# Nanobody mutations against a YbjN domain-containing protein

The target is a YbjN domain-containing protein from Pedobacter sp. BS3, and the sequence used here may represent one domain of it. The binder is a nanobody of 119 residues. Every structure and effect described here is a prediction, with no binding measurements behind it.

Target sequence: MFLFGIAGTNGSFQCFADLNEDESQFIFSSICGANTPAEKKRKMLELLNAINYKLFFGNFEMNWEDGEIRFRTSISYKNLNININFIEELIMTNIITMDKSLPSIMERMFGDISIEKAIEHATKEE

Starting nanobody: QVQLQESGGGLVQAGGSLRLSCAASGSISDFFILGWYRQAPGKLRELVAAIIFDSYTLYADSVKGRFTISRDNAKNTVYLQMNSLKAEDTAVYYCNAKRLRSSSVEDYWGQGTQVTVSS

Here is the predicted structure of the unmutated complex.
């Protein structure tokens, strides 16, 4: 497991990478710096699901117990030759997606933004 | 800025061994990819071996079982142990290191070291 922090354009977050050679798996996760308050968990799940539905790679997930939000990208390469370019792409897509989504996540977490506006903010071009 | 300097290349007879070293001018502990590439005259540069997150090693099919990549973070050095060398291993060998920065990858290359395998 390899742990490090990223200072993105929209905020800072922790990342970890887990390469399990025995199971032929690579998992990369970025972790939002704030946990969802209990009273906001259902509203946050709505936003995260709406974002996920529009993504090509990876998914947001939230721990129901403590409200921690992660973005996960992963690959199983059993019986395949893994390429460094695939590893790099999984990492970069993850980091970019978390950073891009942070403003909408924070507005949903700490503000009263409607889901329609939160989705628009999270998925807008540029 | 990190500079990479390869050493240990040279002329060796087929079946012999060489150990390449890549000394970094700074810490390599936070590089997520460390690797060796090679380029023969008139050919594209190709991956030989890589370490990913200090946990995973990747080898080209042509060198599996013969070459071993390793790292020593205390010495800021990456190694390539090359055994059972063949004429087709003749190339300039380049050290590569990649480090994550925000939304970009810092990509560092050495100047290369020649390996020549005689028949």

The site combines target strands carrying Phe2, Phe4, Ala17, Leu19 and Phe26 with a helical surface carrying Ile84, Ile87, Ile91 and Met92. It is largely hydrophobic, although it includes the acidic Glu21 and Glu88. Numbering runs sequentially along each chain, without an antibody numbering scheme. Each trial mutates the reference, meaning the best design so far, and is compared with it.

## Trial 1: S29T, A50E, Y56F and L100Y

With S29T, A50E, Y56F and L100Y, predicted binding is essentially unchanged. The nanobody shifts its pose. In CDR3, Tyr100 leaves the target's Phe4 and Ile91 for Gly8, Ile95, Ile96 and Asp99, hydrogen bonding to the last. In CDR2, Phe56 lies against target Phe2, Leu19 and Phe26, while Glu50 gives up Ile84 and approaches the like-charged Glu88. Thr29 has no lasting contact. Gains and losses may cancel, and the starting design remains the reference.

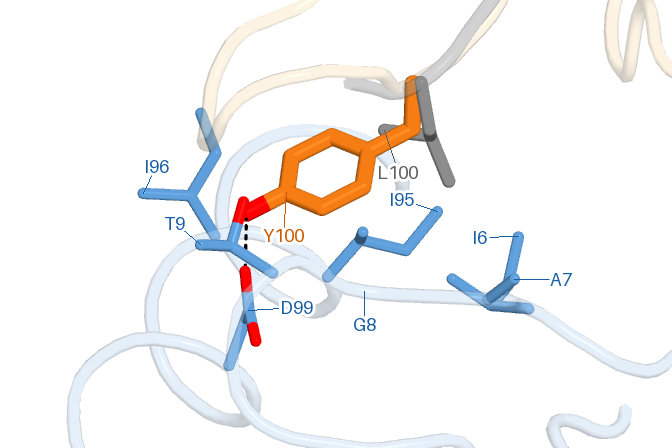
L100Y near target Ile95, Ile96 and Asp99, with the old binder laid onto the new pose, the old side chain gray, the new one orange and target residues blue. These views use one predicted model apiece and draw its polar contacts as dashes; some don't hold up in repeat predictions, and the text doesn't count them.

## Trial 2: S104E

S104E leaves predicted binding about the same. Serine and glutamate at this CDR3 position both only graze the target's Met92, so the added charge probably has little to act on. The mutation is not kept.

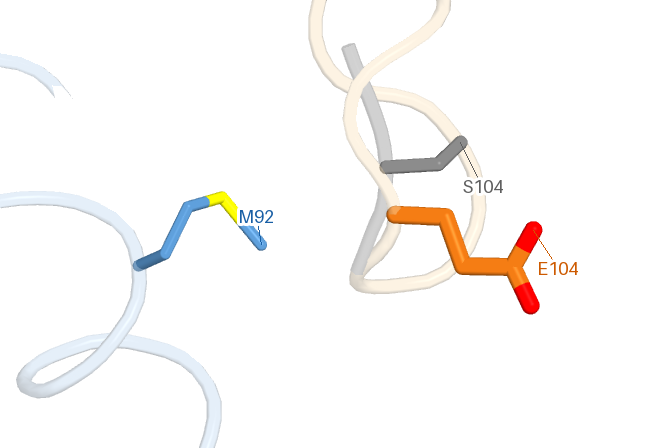
S104E beside target Met92.

## Trial 3: S55D, L58H and S102D

Predicted binding holds steady with S55D, L58H and S102D. In CDR2, His58 keeps leucine's contact with target Ile82 but loses Ile84, and Asp55 only brushes Glu21. Asp102 drops serine's hydrogen bond to the backbone of target Ala7. These contacts appear dispensable in this combination, and the reference stands.

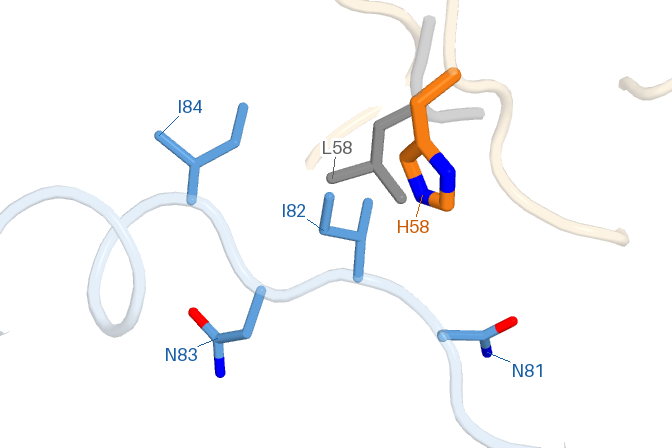
L58H beside target Ile82 and Ile84.

## Trial 4: F53D, L58F, S103G and V105E

Together, F53D, L58F, S103G and V105E are predicted to diminish binding greatly. No reliable pose emerges, so only the old contacts can guide us. The binder's Phe53 sits among target Phe2, Ala17, Phe26 and Ile91, where an aspartate would be costly to strip of water. V105E also puts an acid where valine touches target Glu88. Either could contribute, and all four mutations are discarded.

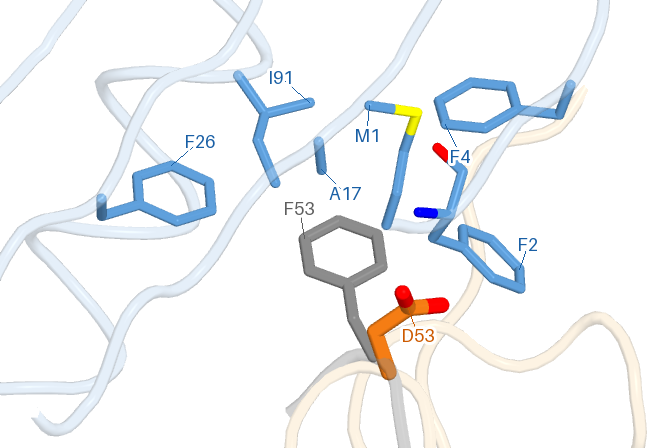
F53D laid onto the earlier pose, near target Phe2, Ala17, Phe26 and Ile91.

## Trial 5: S29I, F53P and V105M

The modelled interface deteriorates with S29I, F53P and V105M, and the nanobody's placement is uncertain. Proline removes the aromatic ring at binder position 53 and constrains the CDR2 backbone. That is a plausible cause, but the changes at Ser29, which skims target Phe2, and Val105, which meets Glu88 and Met92, cannot be excluded. None is kept.

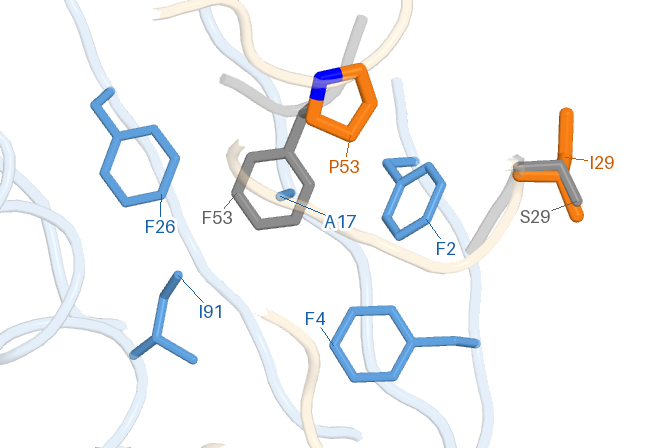
F53P and S29I laid onto the earlier pose, near target Phe2, Phe4 and Phe26.

## Trial 6: L58V, L100F and S102Q

L58V, L100F and S102Q make no clear difference to predicted binding. Phe100 trades the target's Phe4 and Ile91 for Ile6 and Ile95, one hydrophobic patch for another. The shorter Val58 reaches target Ile82 but not Ile84, and Gln102 loses the hydrogen bond to Ala7. The reference stays.

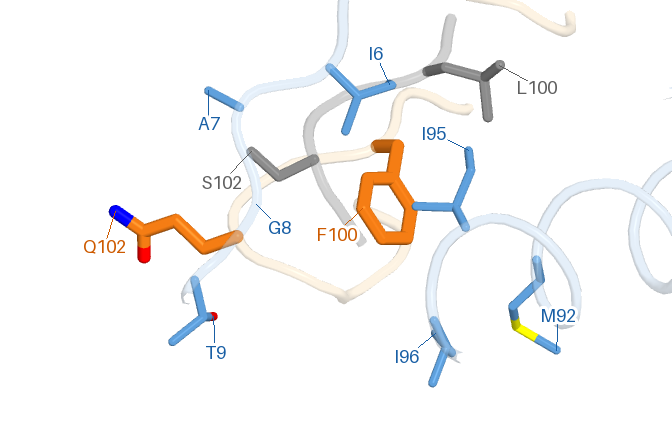
L100F and S102Q near target Ile6, Ala7 and Ile95.

## Trial 7: S103V

S103V is predicted to boost binding substantially. In CDR3, serine makes only glancing contact with target Met92 and Ile96, whereas valine rests against Asp99. The binder's Leu100 also gains target Ile6 and Met92, although Ala50 loses Ile84 and Val105 loses Glu88. Valine cannot pair with a charge, so the benefit probably comes from packing, or from its branched side chain steadying the loop. This design becomes the reference.

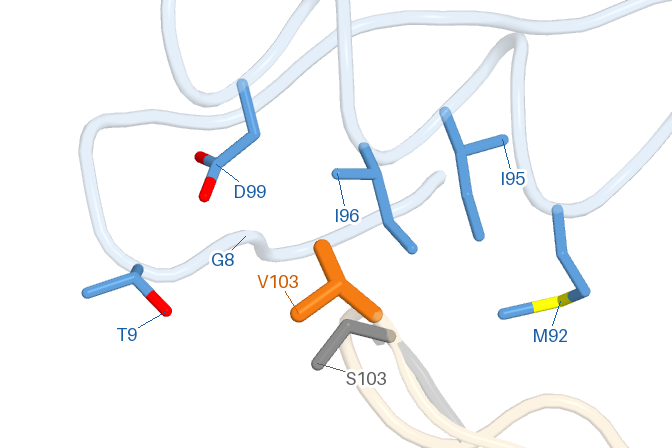
S103V near target Met92, Ile96 and Asp99.

## Trial 8: F53Y, T57A and L100F

With F53Y, T57A and L100F, the modelled interface improves. Tyr53 moves out of the hydrophobic patch around target Ala17 and Phe26, lies against Met1, Phe2 and Leu19, and hydrogen bonds to the Leu19 backbone. The binder's Phe32, in CDR1, takes over contact with target Phe2, Ala17 and Phe26, so the patch stays covered.

Phe100 touches target Phe4, Glu88, Ile91 and Met92, while Ala57 has no stable partner and Ser102 loses its hydrogen bond to Ala7. The credit cannot be divided from this trial alone. All three mutations enter the reference.

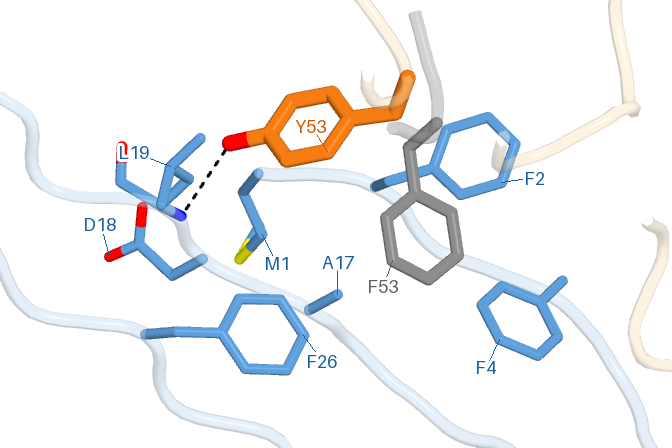
F53Y near target Met1, Phe2 and Leu19.

## Trial 9: Y53E

Predicted binding is sharply reduced by Y53E, and no dependable pose is found. Glutamate replaces the ring that lies against target Met1, Phe2 and Leu19 with a flexible, charged chain. This single mutation suggests that acid suits the position poorly, consistent with the earlier design containing F53D. Tyrosine stays.

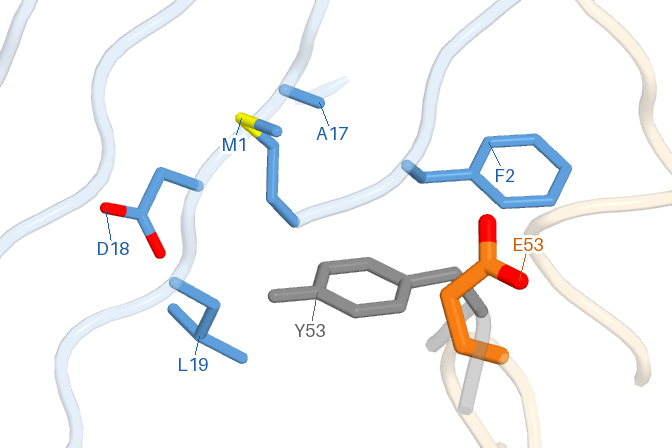
Y53E laid onto the earlier pose, near target Met1, Phe2 and Leu19.

## Trial 10: Y53F, Y56D and S104Y

Y53F, Y56D and S104Y cause the modelled interface to deteriorate markedly. Phe53 returns to the hydrophobic patch without the backbone hydrogen bond, and the binder's Phe32 loses target Phe2, Ala17 and Phe26. Asp56 gives up tyrosine's contacts with target Leu19 and Ile82 and sits near Glu21, which probably repels it. Tyr104 hardly reaches Met92. The set is dropped.

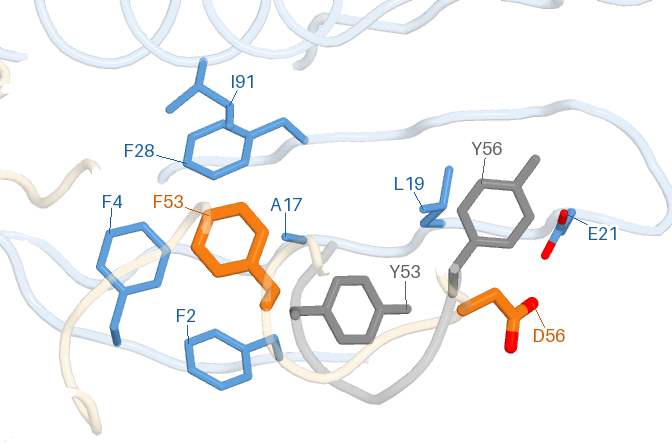
Y53F and Y56D near target Phe2, Ala17, Leu19 and Glu21.

## Trial 11: I52P, F100R and S102N

The combination of I52P, F100R and S102N is predicted to diminish binding severely. Without a trustworthy pose, the explanation is tentative. Arginine brings a charge to where Phe100 covers target Phe4, Ile91 and Met92, and proline may distort CDR2 where Ile52 meets Leu19 and Ile84. The replaced Ser102 has only light contacts. The reference is retained.

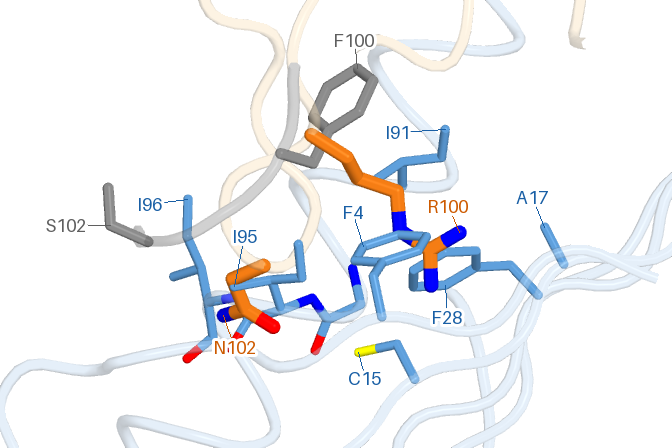
F100R and S102N laid onto the earlier pose, near target Phe4, Ile91 and Ile95.

## Trial 12: Y53F, Y56F, F100L and S104G

Under Y53F, Y56F, F100L and S104G, predicted binding is greatly reduced. Phe53 again occupies the patch in place of the binder's Phe32. Phe56 loses target Ile82, and Leu100 exchanges Glu88 and Met92 for Ile6 and Ile95. Gly104 has little contact but may loosen CDR3. Even conservative substitutions can apparently be costly together, and these are not kept.

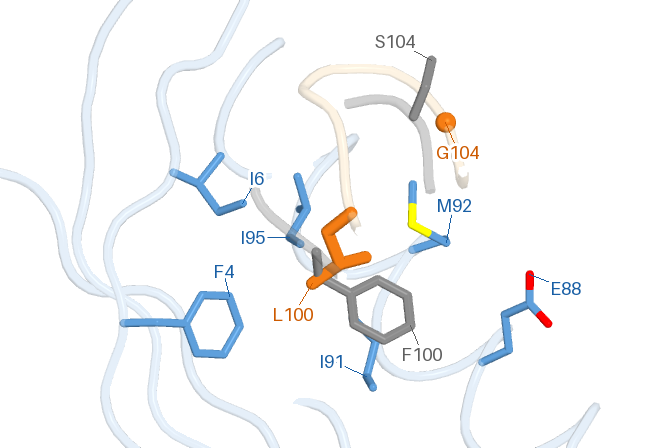
F100L and S104G near target Phe4, Ile91 and Met92.

## Trial 13: Y53F

Y53F alone is predicted to diminish binding. Removing the hydroxyl removes the hydrogen bond to target Leu19. The ring settles among target Phe2, Ala17, Phe26, Ile87 and Ile91, and the binder's Phe32 loses the first three. Tyrosine therefore seems to help by making room for Phe32 as well as by hydrogen bonding, and it is retained. The larger losses in trials 10 and 12 probably involve their other mutations too.

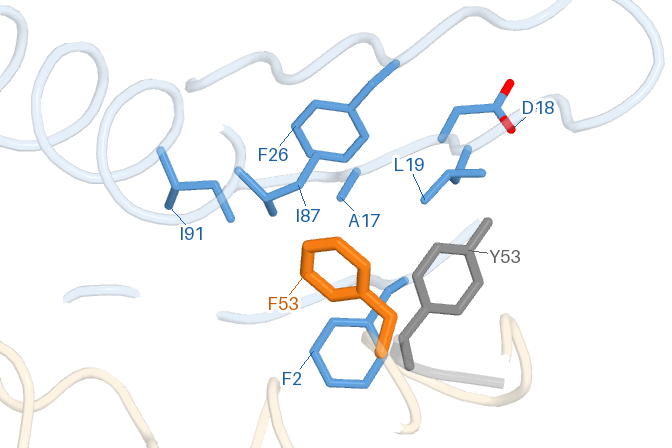
Y53F near target Phe2, Ala17, Leu19 and Phe26.

## Trial 14: I52L, Y56L, S104E and V105K

Predicted binding is improved by I52L, Y56L, S104E and V105K. Leu52 keeps target Leu19 and exchanges Ile84 for Phe26, while Leu56 holds Leu19 and Glu21 but loses Ile82. Lys105 lies against target Met92 instead of Glu88, and Glu104 remains peripheral. The binder's Asp107 comes near the like-charged Glu88. Leucine may fit the strand surface better, but these contacts do not clearly explain the gain. All four mutations are carried forward.

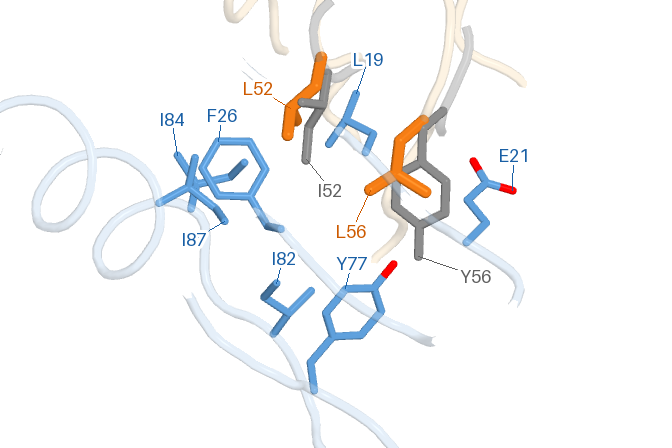
Y56L and I52L near target Leu19, Glu21 and Phe26.

## Trial 15: F32L, I33V, L58D and E104T

F32L, I33V, L58D and E104T leave predicted binding roughly unchanged. Leu32 keeps target Phe2 and Ile91 but loses Phe4, Ala17 and Phe26. Val33 still meets Ile84, and Thr104 only skims Met92. New hydrogen bonds, from binder Asp58 to the target's Ile84 backbone and from binder Ser55 to Glu21, may offset the lost packing. The reference stands.

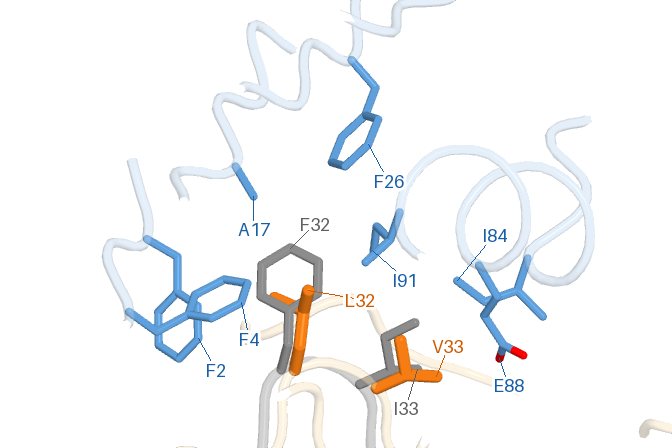
F32L and I33V near target Phe2, Ile84 and Ile91.

## Trial 16: K105P

With K105P, the modelled interface is neither better nor worse. Proline touches target Met92 as lysine does, suggesting that this contact needs no positive charge. Elsewhere, binder Asp107 moves away from target Glu88 and Leu52 swaps Phe26 for Ile87, with no net benefit. Lysine stays.

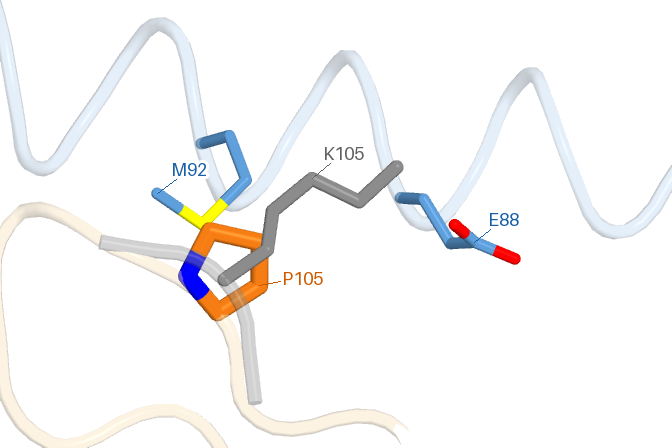
K105P near target Glu88 and Met92.

## The final design

The best design comes from trial 14 and carries I52L, F53Y, Y56L, T57A, L100F, S103V, S104E and V105K. Its predicted binding is greatly improved over the start, and its interface is modelled with confidence.

Final nanobody: QVQLQESGGGLVQAGGSLRLSCAASGSISDFFILGWYRQAPGKLRELVAAILYDSLALYADSVKGRFTISRDNAKNTVYLQMNSLKAEDTAVYYCNAKRFRSVEKEDYWGQGTQVTVSS

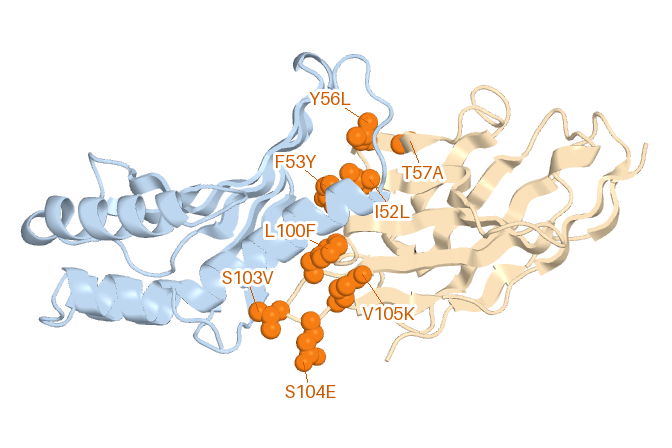
The final complex, with the target pale blue, the binder pale orange and side chains that differ from the start as orange spheres.

## What this target wants from a binder

The predictions favor hydrophobic cover across the target's strands and neighbouring helix. Binder Phe32 spans target Phe2, Phe4, Ala17, Phe26 and Ile91, while Phe100 covers Phe4, Glu88, Ile91 and Met92. Leucines at binder positions 52 and 56 meet target Leu19, and Ile33, Leu47, Ala50 and Leu58 surround target Ile84.

The clearest preferences, each isolated by a single mutation, are for valine over serine at binder position 103 and tyrosine over phenylalanine or glutamate at 53. In the final model, Val103 touches target Ile96 and Asp99. Tyr53 rests on Phe2 without its earlier hydrogen bond, so leaving room for Phe32 may be its more lasting role. Polar support comes from a salt bridge between binder Lys98 and target Glu88, and a backbone hydrogen bond between binder Arg101 and target Ala7.

Binder positions 58, 102, 104 and 105 appear more tolerant. The predictions argue most directly against an acid at 53. On the weaker evidence of combined mutations, they also disfavor aspartate at 56 beside target Glu21, arginine at 100, and proline at 52 or 53.